The target is the formate dehydrogenase F4B subunit from Rhodobacterales.

Target sequence: MSLAAQNQEDRLLSLASDLVDRTPEPPSFLGAGIMAAAALDLAHDSRSFARKLEIAHALVLRECVTLAEDLGLIEIDDRQDRSQRLFFRLSDLGRSRVSACVTG

Starting binder sequence: PSALEMLLELIDETVDEYLKDEKIKKEIKRRLKKAAKAGKSAAVLDVIYFLEDFDILGASDEEALNYAYYALYDAPND

Modelled complex:
């Protein structure tokens, strides 16, 4: 395993943990992981995230919908009809939550 | 029952609960059961999770069949 890949995963998990611990109305740990991946430019779609983290893609899809529709923490830019791959980015609120973890 | 028998039963129950088009239901069951018997249980479970969130994801029966196709195409064995 490369040191660079291990460092990226460590950064993702650390930020995800901070998002869960430090935000009001926090996302699930999976949701925080998705937000962290977007913030760190490690993944911008559900399939890439699912592959990187070895998580069932359908569980990532459900969490993306929760983050976008229930929590307003990400925005979904596109959904492919056949593969159901969702492309996402942090919303303004999501960026604010990440900034609070980095500066606090 | 065995893990395979439980998975085969879960396929039937989940497809029957969430999908409506009888032709699509028959085909997706066939593909999922073939994959389960071939030891591709992680991909089968991925499709099952997709079906369980069918309403939340806003998917059609045709999109469920397409999802199964993509999930199973190059699925690794157990």

All structures and effects described here come from comparing computed models, and none has been measured.

The first round tests F50S, which is predicted to be a large setback relative to the parent, the best design so far. In the parent, Phe50 on the binder's third helix packs against the target's Leu61 and Gln84. Serine is probably too small and polar to cover this surface, and the variant has no reliable docked position.

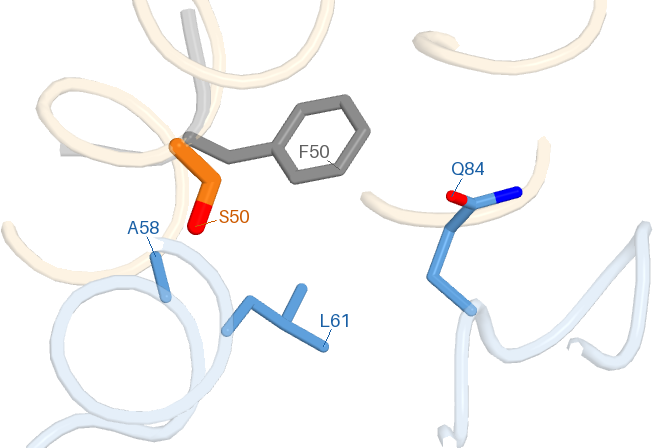
F50S laid onto the parent's pose, with the old side chain in gray, the new one in orange and target Ala58, Leu61 and Gln84 in blue. Here and below, any dashes link polar atoms that lie close in one sampled model; some don't hold up in repeat predictions, and the text doesn't count them.

Against the target, F50T makes for a much worse predicted binder. Threonine offers a methyl group that serine lacks, yet the placement is again uncertain, suggesting that reaching target Leu61 and Gln84 takes more nonpolar bulk.

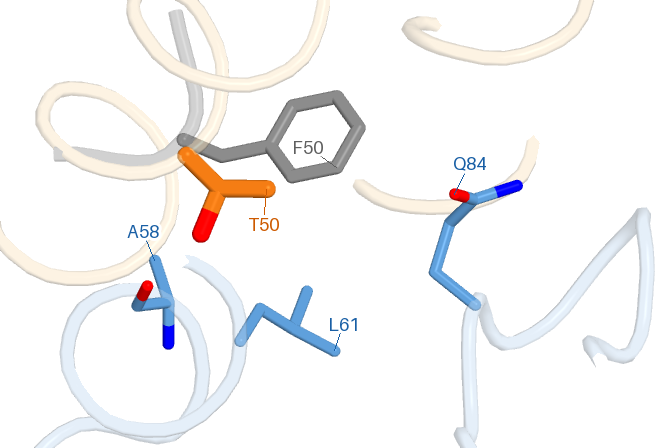
F50T on the parent's pose, near target Ala58, Leu61 and Gln84.

With E63Y, the modelled association seems to hold. Glu63, on the binder's fourth helix, lies near the like charge of target Asp81, whereas tyrosine packs against and hydrogen-bonds to target Gln84. Binder Tyr67 gains contact with Leu61, but Phe50 loses its packing on Leu61 and Gln84. These changes may cancel, and the parent is retained.

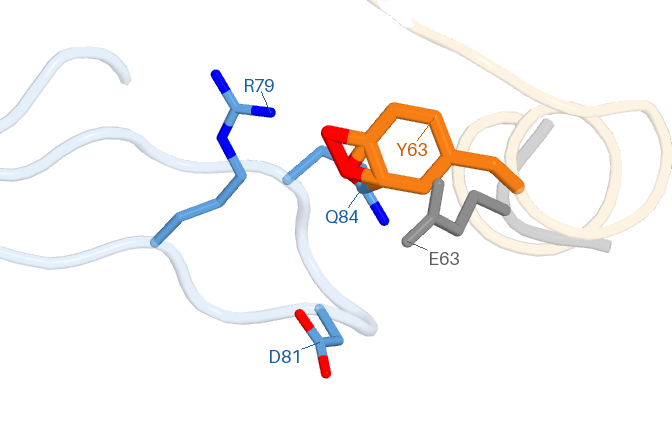
E63Y beside target Arg79, Asp81 and Gln84.

With Y67G, the binder is expected to bind far less tightly. Tyr67, also on the fourth helix, hydrogen-bonds to target His57 and the backbone of Ala58 while resting on Gln84. Glycine has no side chain to do this and may also weaken the helix. No dependable pose emerges.

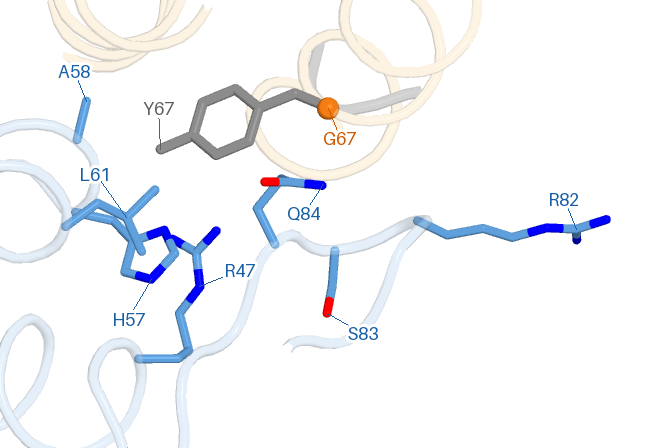
Y67G on the parent's pose, facing target His57, Ala58 and Gln84.

The next round, L57Q, brings a predicted setback. Binder Leu57, on the third helix, packs on target Leu61, and its backbone hydrogen-bonds to Arg79. Glutamine keeps the backbone groups but is a polar partner for a leucine, which may be why the complex is no longer well defined.

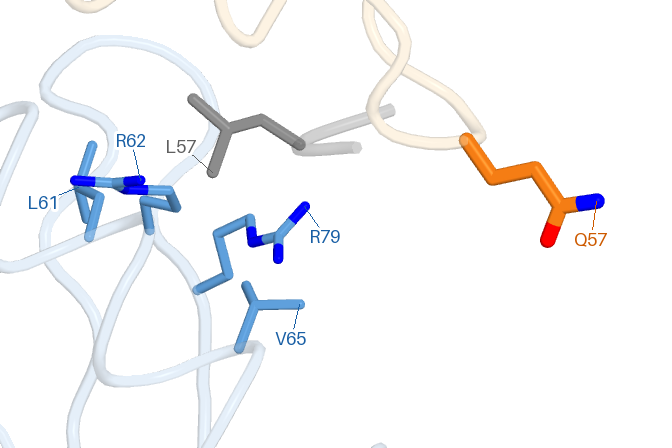
L57Q on the parent's pose, among target Leu61, Arg62, Val65 and Arg79.

L57V makes for a much worse binder in the model, which cannot settle on a pose. Valine is nonpolar, but shorter than leucine and less suited to a helix. Together, the two substitutions suggest that packing on target Leu61 depends on shape as well as hydrophobicity.

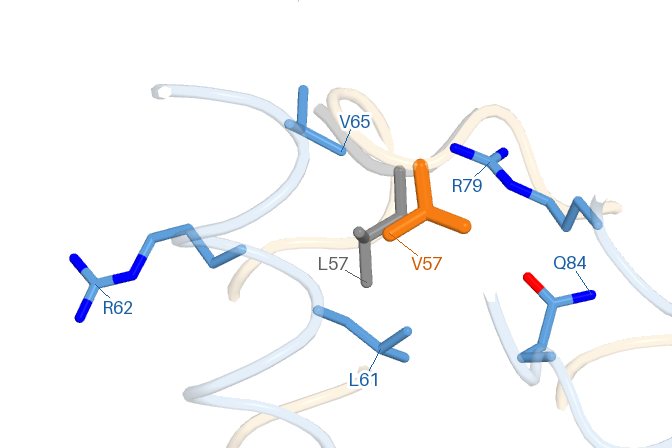
L57V on the parent's pose, near target Leu61, Arg62, Val65 and Arg79.

With Y67W, the computed association seems to deteriorate sharply. Tryptophan is aromatic, but it is bulkier and lacks the hydroxyl that tyrosine offers to target His57 and Ala58. As with glycine, the docking is uncertain, so the site appears to need tyrosine's particular size and polar tip.

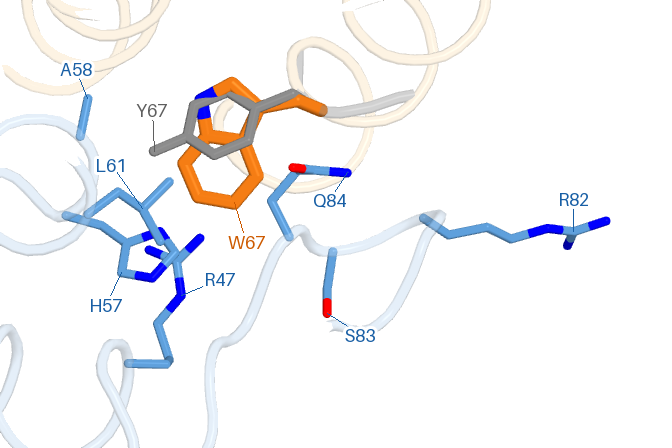
Y67W on the parent's pose, facing target His57, Ala58 and Gln84.

With Y49Q and E63Y together, the binder is expected to bind far less tightly. Tyr49, on the binder's third helix, lies against target Ala56 and Leu59, and the variant has no convincing pose. Because E63Y alone is roughly neutral, the likelier cause is the exchange of this ring for a polar amide.

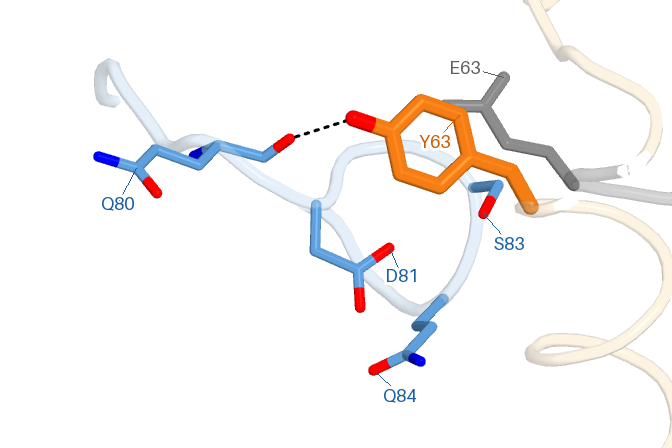
E63Y near target Gln80, Asp81, Ser83 and Gln84.

Pairing D46Y with D53W is a large predicted setback. On the parent's third helix, Asp46 hydrogen-bonds to the backbone of target His57 and Ala58, while Asp53 packs on Arg62 and forms a salt bridge with it. Bulky rings replace both carboxylates and leave the placement unresolved, but their separate effects are unknown.

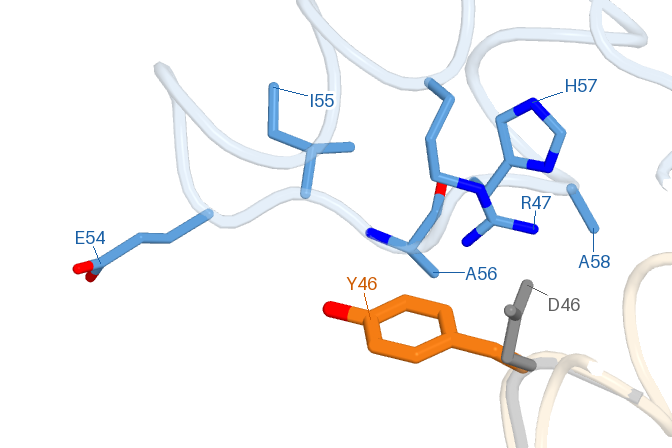
D46Y on the parent's pose, beside target Ala56, His57 and Ala58.

Against this target, Y70L gives a much worse predicted binder. Tyr70, on the binder's fourth helix, rests on the target loop at Arg82 and Ser83. Leucine yields no trustworthy pose, perhaps because a flat ring with a hydroxyl suits this polar surface better than a branched hydrocarbon.

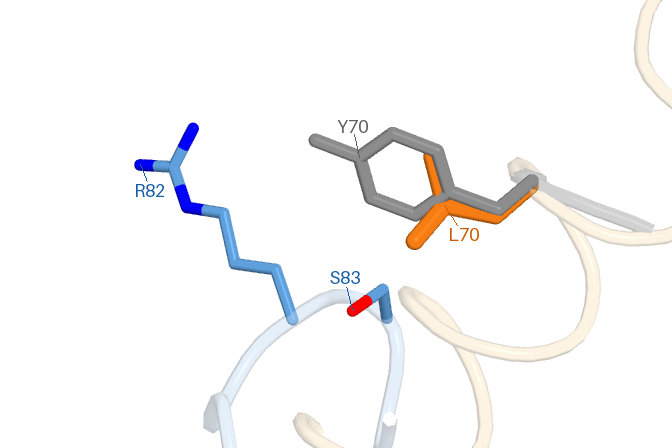
Y70L on the parent's pose, next to target Arg82 and Ser83.

With D46S and E63L, the modelled association seems to deteriorate greatly. Leucine removes the charge near target Asp81, while serine may be too short to replace aspartate's bonds to the His57 and Ala58 backbone. The pose is again indeterminate, and neither mutation can be singled out. The starting design remains the parent.

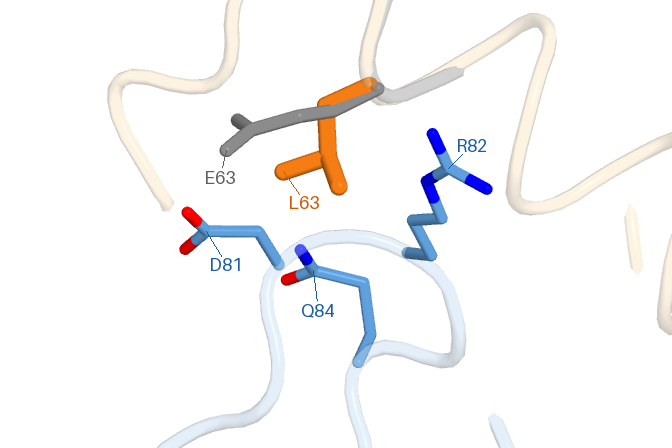
E63L on the parent's pose, near target Asp81, Arg82 and Gln84.

With D53F, the binder is expected to bind much more tightly. Phenylalanine gives up the salt bridge to target Arg62 but still packs on that residue, and extends onto Ala58 and Leu59. Covering this nonpolar patch is apparently worth more than the charge pair. This variant becomes the parent.

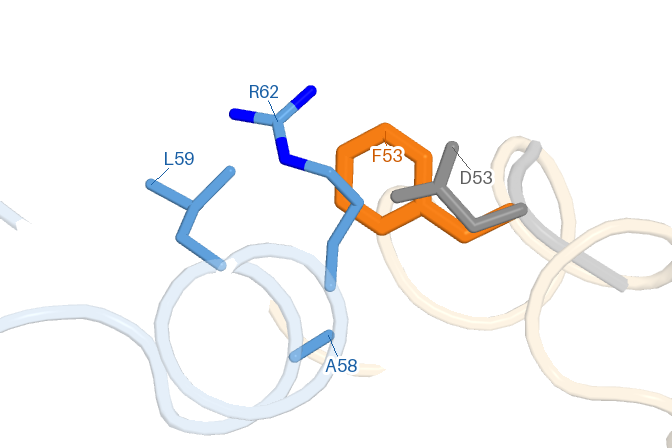
D53F against target Ala58, Leu59 and Arg62.

The following round, Y49I, is a large setback in the prediction. Isoleucine keeps contact with target Leu59 but trades Ala56 for Ala58, which binder Phe53 no longer touches. As with glutamine, losing the tyrosine ring may leave the patch poorly covered, although these modest shifts do not fully explain so large an effect.

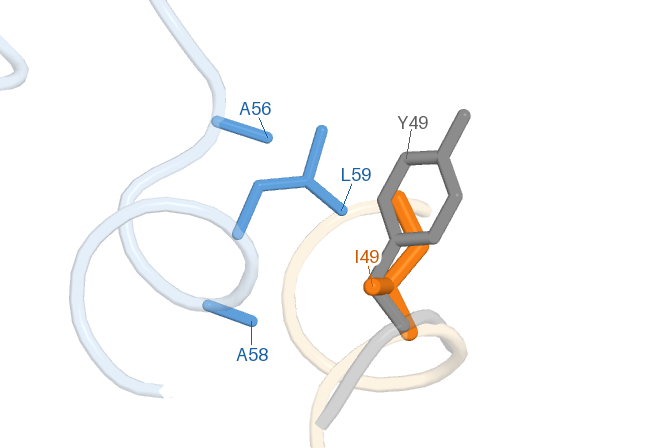
Y49I beside target Ala56, Ala58 and Leu59.

K20E makes for an essentially unchanged predicted binder and is not kept. The position lies in a binder loop where neither lysine nor glutamate makes lasting contact with the target, so reversing its charge plausibly matters little.

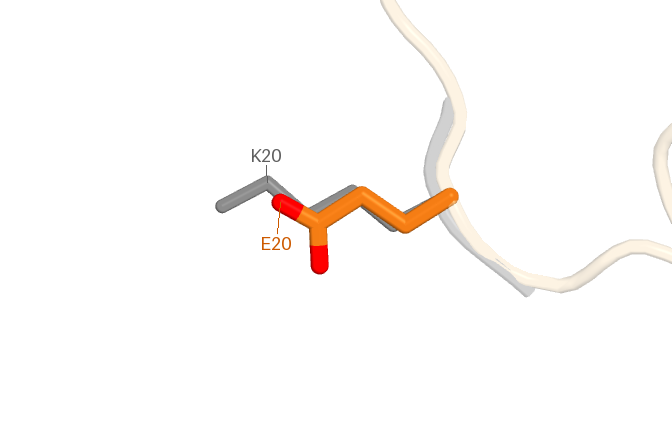
K20E, with no target residue close enough to be drawn.

With I56E and N66Q, the computed association seems to deteriorate. On the binder's third helix, Ile56 packs on target Arg62, and glutamate replaces that packing with a salt bridge. On the fourth, glutamine preserves Asn66's contact with target Arg82, but Tyr70 loses Ser83. The mutations cannot be separated, though the result fits the idea that packing serves better than charge pairing at Arg62.

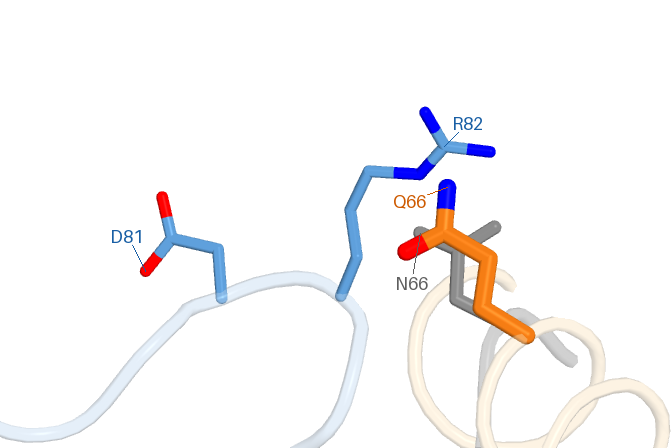
N66Q near target Asp81 and Arg82.

With N66A, the binder is expected to bind about as tightly, and the parent stands. Alanine still touches target Arg82, suggesting that the asparagine amide contributes little.

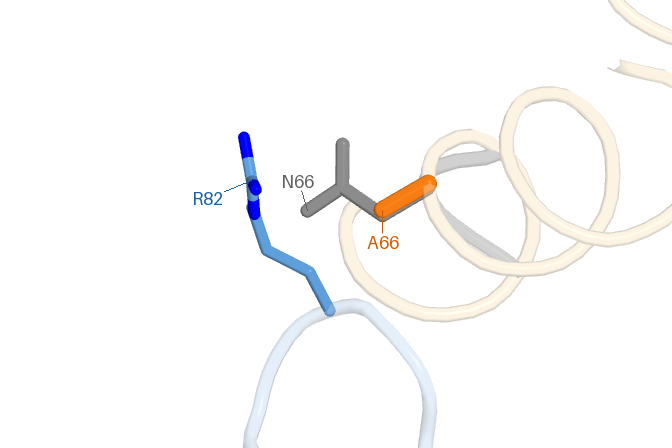
N66A beside target Arg82.

The combination of L45E and N66D is a predicted improvement and is adopted. Binder Asp66 keeps the packing on target Arg82 and adds a salt bridge. Binder Tyr67 gains contact with Ser83, and Glu63 is no longer close to the like-charged Asp81. Position 45, on the third helix, has no persistent target contact before or after. The salt bridge is an attractive explanation, but neither mutation is tested alone.

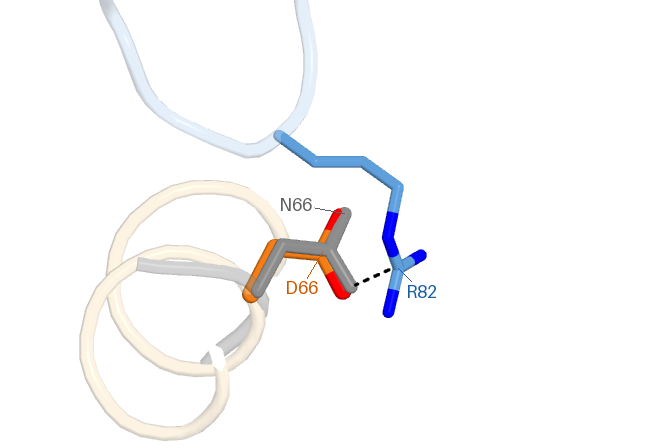
N66D beside target Arg82.

The best design overall thus carries L45E, D53F and N66D. It has a confidently modelled interface and is predicted to bind much better than the starting design.

Final binder sequence: PSALEMLLELIDETVDEYLKDEKIKKEIKRRLKKAAKAGKSAAVEDVIYFLEFFDILGASDEEALDYAYYALYDAPND

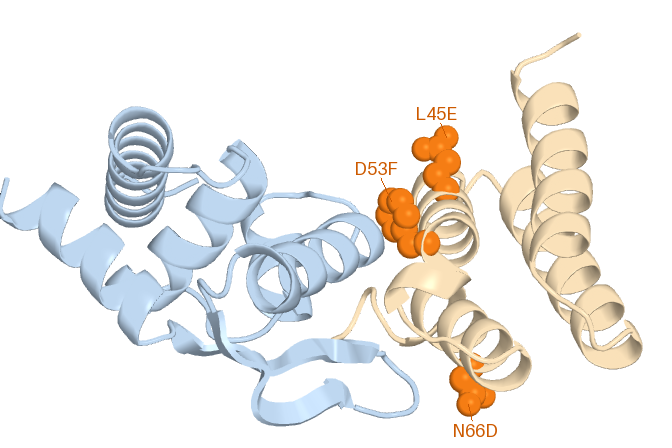
The final complex, with the target in pale blue, the binder in pale orange and side chains that differ from the start as orange spheres.

The predictions favor a binder whose third helix covers the target from Ala56 to Arg62 with large, mostly nonpolar side chains. Tyr49 lies on Ala56 and Leu59, Phe50 on Leu61 and Gln84, Phe53 on Ala58, Leu59 and Arg62, Ile56 on Arg62, and Leu57 on Leu61. Alongside them, binder Asp46 hydrogen-bonds to the backbone of target His57 and Ala58, although it is only ever replaced in combination with other mutations.

On the fourth helix, the models favor tyrosine at 67, bonding to target His57 and Ala58, and at 70, which in the final design bonds to target Arg47 and packs on Ser83. An aspartate at 66 appears to suit target Arg82. The binder's terminal Asp78 also forms a salt bridge with target Arg85 and a backbone hydrogen bond to Arg51, though its importance is untested.

Binder positions 20 and 63 tolerate the single substitutions tried. The predictions argue against smaller side chains at 49, 50, 67 and 70, tryptophan at 67, and glutamine or valine at 57. They also caution against assuming that every target arginine needs an acidic partner, since at Arg62 a ring that also covers the neighboring nonpolar surface fares far better.